# Changing a minibinder against the chaperone PapD

The target is the P pilus assembly chaperone PapD from Bacteroidales, or possibly one domain of it.

Target sequence: MKTRNLLIALIGFFPASIMAQSDFVIEAVYLSCDSTIFIHLVNNTDKPMRIRNSFLDIGSGSHVQFILKDKAGKEITVYDAVFYEGVNYQRFVDISPRSSKTIRYPLQFLVPSSRNVSEIYSVDASCFISYSIPEKNIYENIHKVLTINTKQDLMIYPGYDRYAKRMIITLNNASDHEISVRNPSSAVKFELLNQQGAKFATRSYPFIIKGSGAPSVIKIAPKSSVILEYSFSQIAAGLADPSQVISVEAHFSAYYDIPAKNVTNAFSGRTYTFDAK

Starting binder: MKKKVIFDIEFKDGETIRIPIEVEGVSEKDLENVKKQSGEGVDSAIYSIPTSSKDLVVRVKGAKKVEVKVEDID

This is the structural model for those sequences.
């Protein structure tokens, strides 16, 4: 049993009194249209952040290691040959306050030539990150494993830009067939949390397509995406004091059909929590 | 002018990885320097290709052979 479970038991009562937000967040997104893994390094503070050993690859310091698995869960051998772009081999990568950096890893370059990307069903991205916030005298080494199912037909990738105060969600059709997503008024549920971590309000919406509204059925072409958008003012609609919202827990519930595969009323769900401040 | 820089990486068990990268705004000197980095018994190497807009990076460990070729794209 891991020490985390023991610490939860010792802290004992659920967190009406304290809600911790991580200063640094690592997120992963897989876009099937590009067959590319995107690793987002997020600075959740109002201070500049620095990623030490500014070269985010396999080696000394900050890097990502991949474990690829086939349909049966068997590991596909991964060799140490990695392509990425936008980052040179540098001692540091700087992340502005309340901002992020993104690293792209094309899946096709992780797979040996004798194998095909289509054989991959899941990816574990093992992220080893050394970061600092010098103005807070914080220096940390973290290890996080992010698991991605590359064969789920409909994938939900939420994100919140706290500076633009907008939530952007990608609904990705990873299949070779058109997907029809049902769009009831309960498709998205936002639970609003105060400073004590107490849920004090709830808002429900259909999926709202950026620039197009909320059709009753959302059709997504093969290997394509639809972008949803919610402003913070929509999420906090009708509150006398929107500054009371410290964080939001968003629940996405997508029920969908793929007629060409005889798939009816399949489900893809996602919960995502973000800092409103 | 567009070029294609191709990394053919062979590992000790015979498996290979091929990384073809399209590049623009790379000097012929930089391209020649990258081609010279072909080699055998590559324990650890980082190949950085500076373009006019960004650096492209290939990192390799434990390879039996790395071959780097440059081709014109028309």
């Amino acid at each position: 049993m891991k020490t985390r479970n023991l610490l939860i038991a010792l802290i004992g009562f659920f967190p009406a009194s304290i809600m911790a937000q991580s200063d640094f967040v690592i997120e992963a997104v897989y876009l099937s249209c590009d067959s590319t893994i995107f690793i987002h390094l997020v600075n959740n503070t109002d201070k500049p952040m620095r990623i030490r050993n500014s070269f985010l690859d396999i080696g000394s310091g900050s890097h990502v290691q991949f474990i690829l698995k086939d349909k049966a869960g068997k590991e596909i051998t991964v060799y140490d040959a990695v392509f990425y772009e936008g980052v040179n081999y540098q001692r540091f990568v700087d992340i502005s306050p309340r901002s992020s950096k993104t690293i792209r890893y094309p899946l096709q370059f992780l797979v040996p030539s004798s194998r095909n990307v289509s054989e991959i069903y899941s990816v574990d991205a093992s992220c080893f990150i050394s970061y600092s916030i010098p103005e807070k005298n914080i220096y940390e080494n973290i290890h996080k494993v992010l698991t991605i199912n590359t064969k789920q037909d409909l994938m939900i990738y939420p994100g919140y830009d706290r500076y633009a105060k907008r939530m952007i969600i990608t609904l990705n059709n990873a299949s070779d067939h058109e997907i029809s997503v049902r769009n009831p008024s309960s498709a998205v549920k936002f639970e609003l949390l105060n400073q004590q971590g107490a849920k004090f309000a709830t808002r429900s919406y259909p999926f709202i397509i950026k620039g197009s509204g909320a059709p009753s059925v959302i059709k997504i072409a093969p290997k394509s995406s639809v972008i949803l958008e919610y402003s913070f003012s929509q999420i906090a609609a009708g509150l006398a004091d929107p500054s009371q919202v410290i964080s939001v827990e968003a629940h996405f519930s997508a029920y969908y059909d793929i007629p060409a595969k005889n798939v009816t009323n399949a489900f893809s769900g996602r919960t995502y929590t973000f800092d409103a401040k | 002018m567009k070029k294609k820089v191709i990394f053919d990486i062979e590992f000790k068990d015979g498996e290979t990885i091929r990384i073809p990268i399209e590049v623009e705004g790379v000097s012929e000197k930089d391209l020649e320097n990258v081609k010279k980095q072909s080699g055998e018994g590559v324990d650890s190497a980082i190949y950085s290709i500076p373009t006019s807009s960004k650096d492209l990076v290939v990192r390799v460990k434990g390879a039996k052979k790395v071959e780097v070729k440059v081709e014109d794209i028309d």

Every structure and outcome here comes from a computer prediction, and none from an experiment.

## Step 1: D13->E, R59->E, V60->I

Problem: What happens with D13->E in a binder loop, plus R59->E and V60->I in strand 4?

Solution: The variant is less likely to bind than the start, by the model, and has no reliable placement. Binder D13 originally hydrogen-bonds to target Y79, R59 forms a salt bridge with target D80, and V60 makes little contact. E59 may repel D80, but the three effects cannot be separated.

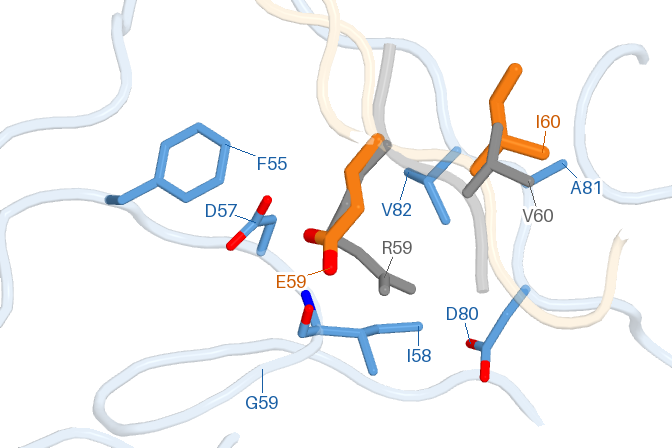
R59->E and V60->I overlaid on the earlier pose near target D80 and V82, with old side chains gray, new ones orange and target residues blue. The close-ups each come from a single predicted structure, whose polar contacts are dashed; the discussion ignores those that don't recur across predictions.

## Step 2: I46->T

Problem: How does I46->T in the binder's strand 3 fare?

Solution: Predicted binding is about as likely as before, so the start remains the working design. The smaller, polar threonine still touches target Y89 and trades target F55 for target L56. Binder K61 gains a salt bridge to target D57, while binder R59 leaves target I58.

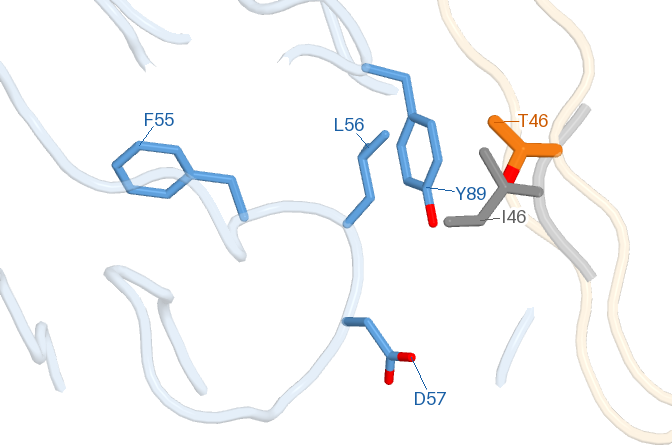
I46->T beside target F55, L56 and Y89.

## Step 3: R59->Y

Problem: What does R59->Y do in the binder's strand 4?

Solution: The model finds binding about equally likely, and the change is not kept. Tyrosine loses the salt bridge to target D80 and the contact with target I58, but retains the backbone hydrogen bond to target V82. That salt bridge therefore seems dispensable.

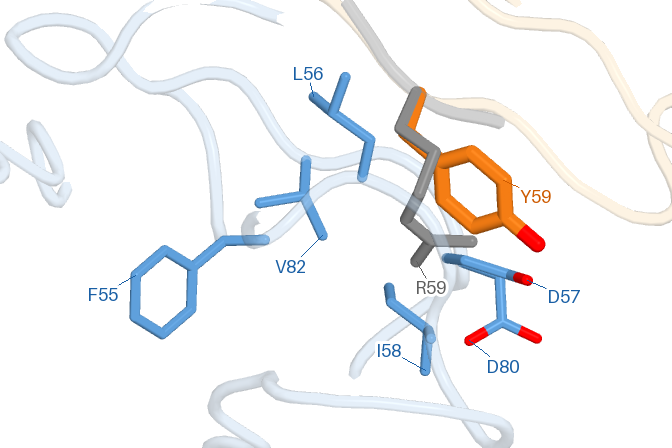
R59->Y near target I58, D80 and V82.

## Step 4: D13->Q, R59->L, V60->W, K61->R

Problem: What if the binder takes D13->Q along with R59->L, V60->W and K61->R?

Solution: It is less likely to bind, by the model, and its position becomes uncertain. In the working design, binder residues 59 and 61 pair their backbones with target V82 and D80. A bulky tryptophan between them could disturb that pairing, though replacing D13 may also matter.

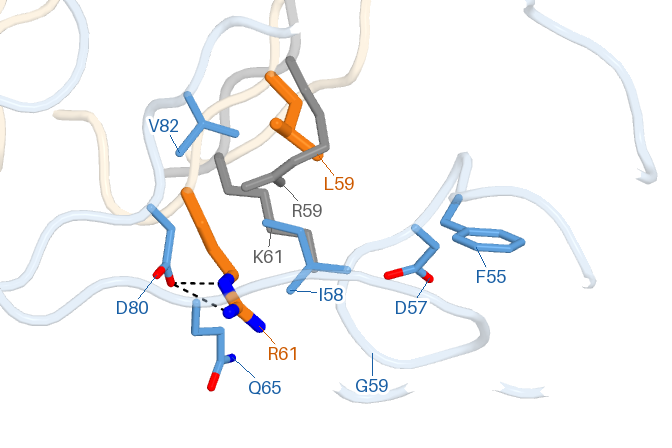
R59->L and K61->R near target D57, D80 and V82.

## Step 5: D13->W

Problem: What follows from the binder loop change D13->W alone?

Solution: The modelled likelihood of binding falls, and no dependable complex emerges. Aspartate both touches and hydrogen-bonds to target Y79, an arrangement that a large indole ring probably cannot reproduce.

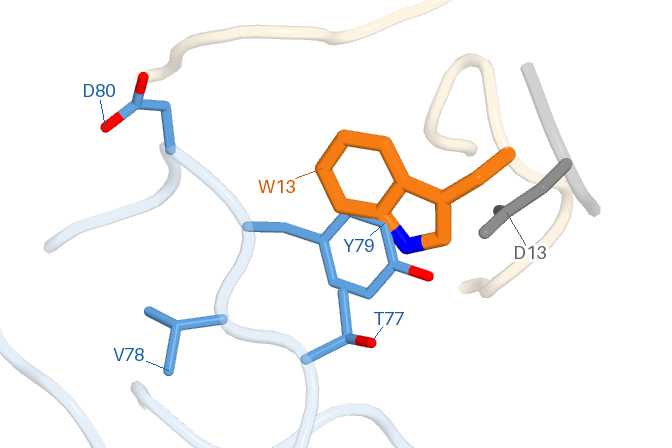
D13->W overlaid on the earlier pose beside target Y79.

## Step 6: L56->K

Problem: How does the binder respond to L56->K in strand 4?

Solution: It is more likely to bind, by the model, and becomes the working design. Leucine lay against target F83 and E85. Lysine keeps the F83 contact and forms a salt bridge with E85, so its hydrocarbon stem and charged tip appear to suit both neighbors. Binder E15 also gains a hydrogen bond to the backbone of target S114, and binder S48 and K54 now touch target Y89 and G86, respectively.

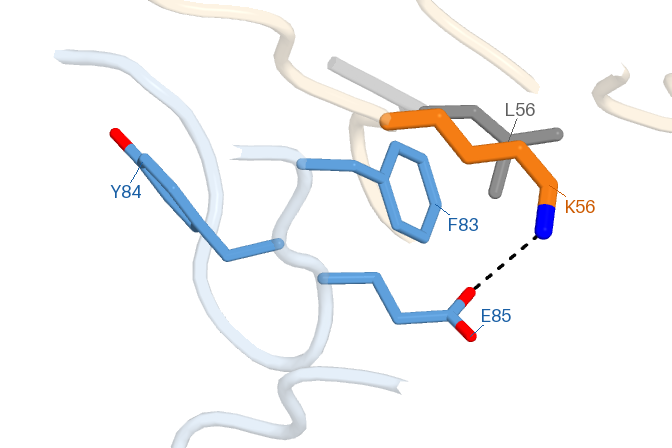
Binder L56->K beside target F83, Y84 and E85.

## Step 7: I21->D, A45->I, S53->K, R59->Q

Problem: What is the joint effect of I21->D, A45->I, S53->K and R59->Q on the binder?

Solution: Binding is predicted to be far less likely, with no trustworthy placement. Binder I21, in strand 2, rests on target F83, where a charged aspartate is plausibly costly. A45 and S53 hardly engage the target, and glutamine cannot keep R59's salt bridge, but no single cause is isolated.

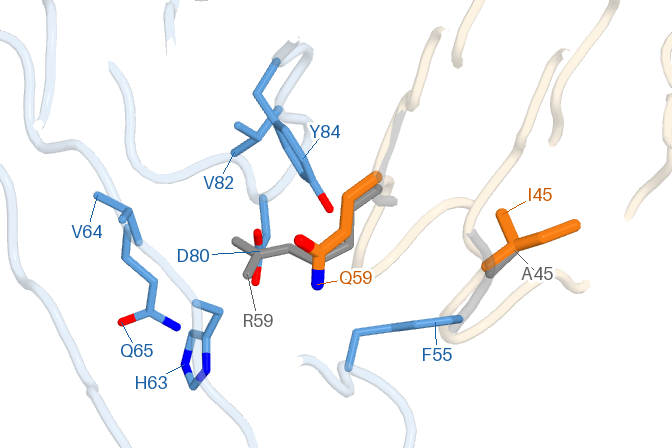
R59->Q and A45->I overlaid on the earlier pose near target F55, D80 and V82.

## Step 8: I9->Y, S53->D, K54->R, D55->Y

Problem: Where do I9->Y in strand 1 and the consecutive S53->D, K54->R and D55->Y leave the binder?

Solution: They leave it much less likely to bind, by the model, which cannot settle on a complex. Binder K54 touches target G86, and D55 hydrogen-bonds with target N88 and Y89, while binder I9 and S53 only graze the surface. The changes may upset the fit to this target loop.

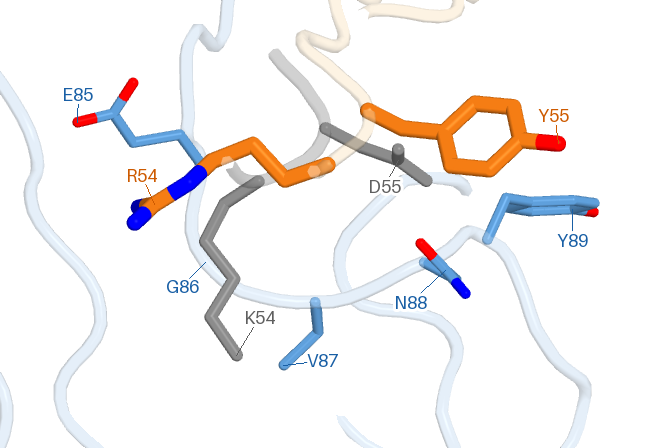
D55->Y and K54->R along target G86, N88 and Y89.

## Step 9: F11->W

Problem: What does F11->W do in the binder's strand 1?

Solution: The computed chance of binding drops sharply, leaving no reliable contacts to inspect. Phenylalanine sits against target Y79 and A81, and the larger ring may not fit with this design's surrounding side chains.

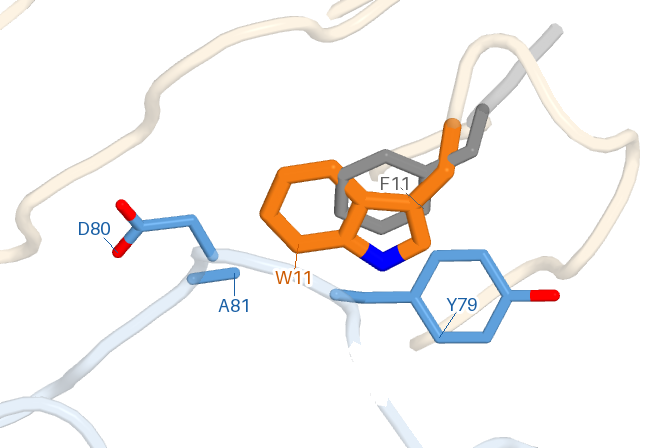
F11->W overlaid on the earlier pose beside target Y79, D80 and A81.

## Step 10: R18->K, V58->N, R59->N

Problem: How do R18->K in the binder's strand 2 and V58->N and R59->N in strand 4 turn out?

Solution: By the model, this variant is far less likely to bind, and its placement is unresolved. Binder R18 is peripheral, and R59 has already proved replaceable by tyrosine. Suspicion thus falls, without proof, on V58->N, which replaces a nonpolar partner of target F83 with an amide.

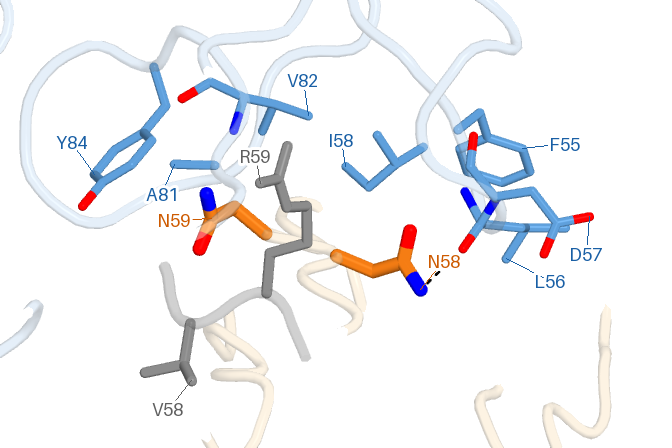
R59->N and V58->N near target A81, V82 and Y84.

## Step 11: E15->W

Problem: What comes of E15->W in the binder's strand 2?

Solution: Binding becomes much less likely in the prediction, with no clear bound arrangement. Glutamate lies against target Y79 and P112 and hydrogen-bonds to target S113 and S114. Tryptophan presumably cannot maintain that polar network.

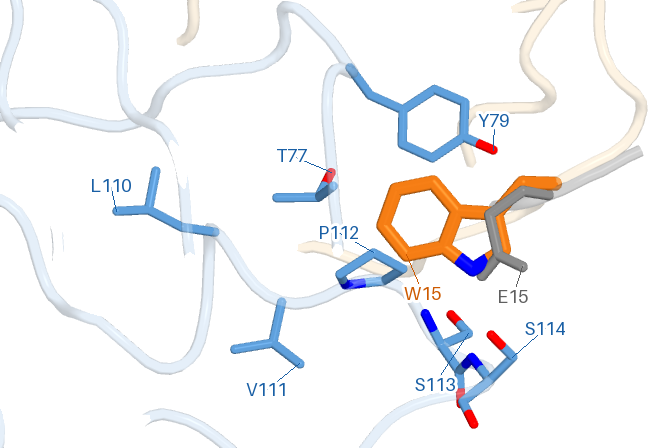
E15->W overlaid on the earlier pose near target Y79, P112, S113 and S114.

## Step 12: I19->K

Problem: What about I19->K, further along the same strand?

Solution: The model rates binding far less likely and cannot place the binder with confidence. Isoleucine contacts target F83 and F109, so lysine probably brings an unpaired charge into an aromatic patch. Binder K56, by contrast, has target E85 as a partner.

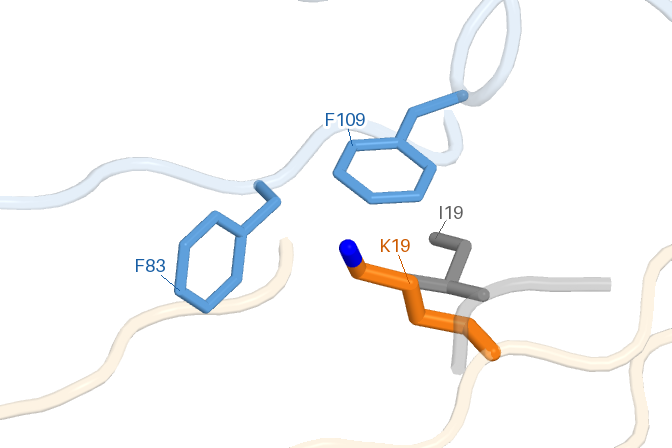
I19->K beside target F83 and F109.

## Step 13: E15->L, I21->V, V57->A

Problem: How does the binder fare with E15->L, I21->V and V57->A?

Solution: It is much less likely to bind, by the model, and yields no dependable complex. Leucine cannot make E15's side-chain hydrogen bonds to target S113 and S114. The other changes shorten side chains resting on target F83 and Y84, so all three could contribute.

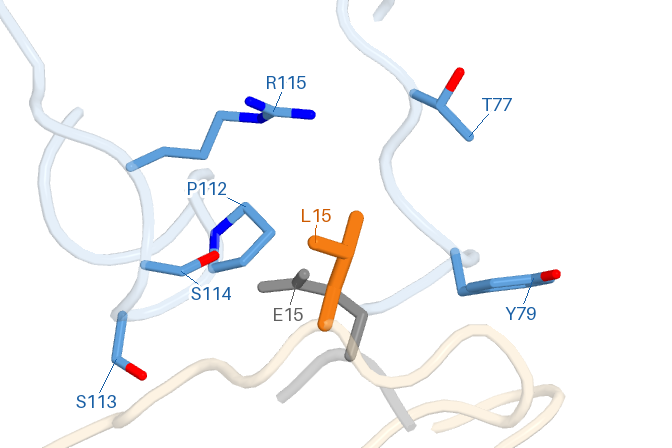
E15->L near target Y79, P112, S113 and S114.

## Step 14: S48->M, R59->L, K61->L

Problem: What results from S48->M in the binder's strand 3, with R59->L and K61->L?

Solution: Predicted binding is far less likely, and the geometry is uncertain. Binder S48 touches target Y89, where methionine might be crowded. Removing both positive side chains beside target D80 is another possible cause.

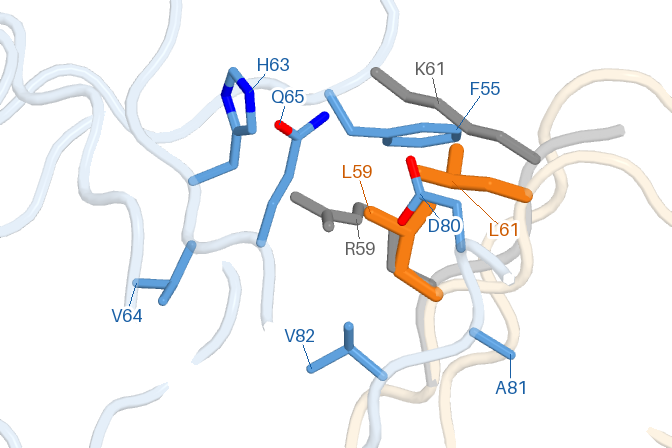
R59->L and K61->L overlaid on the earlier pose near target V64, D80 and V82.

## Step 15: I17->Q, I46->T, K54->H, R59->L

Problem: What happens when the binder combines I17->Q in strand 2 with I46->T, K54->H and R59->L?

Solution: It is far more likely to bind, by the model, and all four changes enter the working design. Where binder I17 touched target Y79, Q17 hydrogen-bonds to the target backbone at A81 and F109 and lies against V111 and P112. In the binder's loop, H54 keeps the contact with target G86, adds one with E85, and hydrogen-bonds to target R104 and the G86 backbone.

Binder L59 gives up arginine's bonds to target D80 and V64, keeps its backbone pairing with V82, and nestles against target L56, D57, I58 and Y84. Binder T46 loses target F55 but retains Y89, which binder V57 now also touches.

The added hydrogen bonds and nonpolar contacts plausibly explain the gain, but credit belongs to the group: I46->T alone was neutral earlier, and R59->L appeared in two unfavorable combinations.

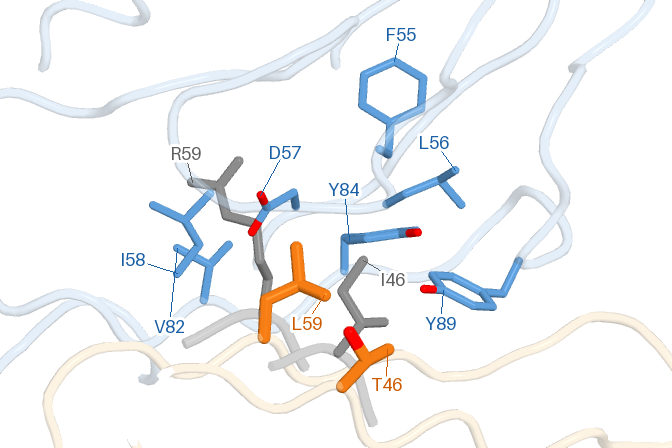
R59->L and I46->T near target L56, I58, Y84 and Y89.

## Step 16: F11->W, G25->D, S53->N

Problem: What does F11->W do alongside the binder loop changes G25->D and S53->N?

Solution: The model makes binding more likely, and all three are kept. Binder W11 retains target Y79 and A81 and adds D80, while binder D25 and N53 make little or no contact. Binder Q17 loses its hydrogen bond to target A81, and H54 its bond to target R104. The contacts do not explain the contrast with step 9; the newly kept changes or the two loop changes may help accommodate tryptophan.

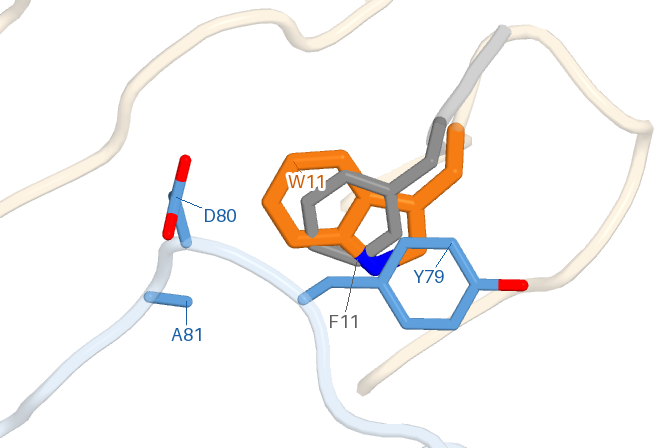
F11->W beside target Y79, D80 and A81.

## The changes taken together

The best design overall carries F11->W, I17->Q, G25->D, I46->T, S53->N, K54->H, L56->K and R59->L. By the model, it is far more likely to bind than the start, and its interface is predicted with confidence.

Final binder: MKKKVIFDIEWKDGETQRIPIEVEDVSEKDLENVKKQSGEGVDSATYSIPTSNHDKVVLVKGAKKVEVKVEDID

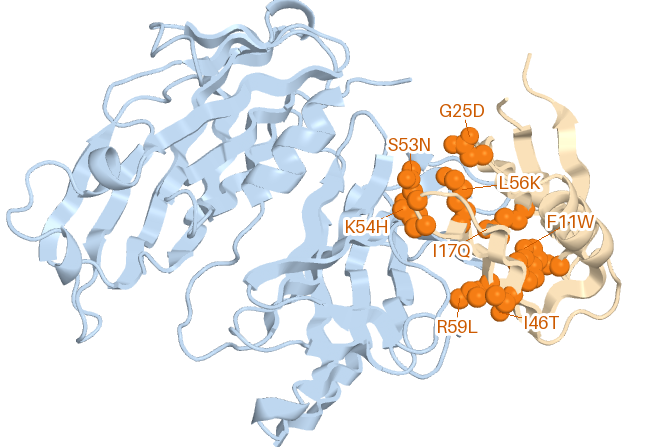
The whole final complex, with the target pale blue, the binder pale orange and side chains that differ from the start as orange spheres.

## What this target wants from a binder

The predictions favor a binder strand whose positions 57, 59 and 61 pair backbones with target Y84, V82 and D80. They also favor nonpolar side chains at binder 19, 21 and 58 against target F83, and lysine at binder 56 to reach target E85.

Around this core, they favor hydrogen-bonding side chains: binder D13 for target Y79, E15 for target S113 and S114, and D55 for target N88 and Y89. Binder Q17, T46, H54 and L59 are supported as a set. Binder position 11 holds an aromatic ring whose preferred size depends on context.

The predictions argue against unpaired charges beside target F83 and F109, and against bulky nonpolar replacements at binder 13 and 15. More tentatively, they discourage a polar residue at binder 58 or removing the positive charges at both 59 and 61.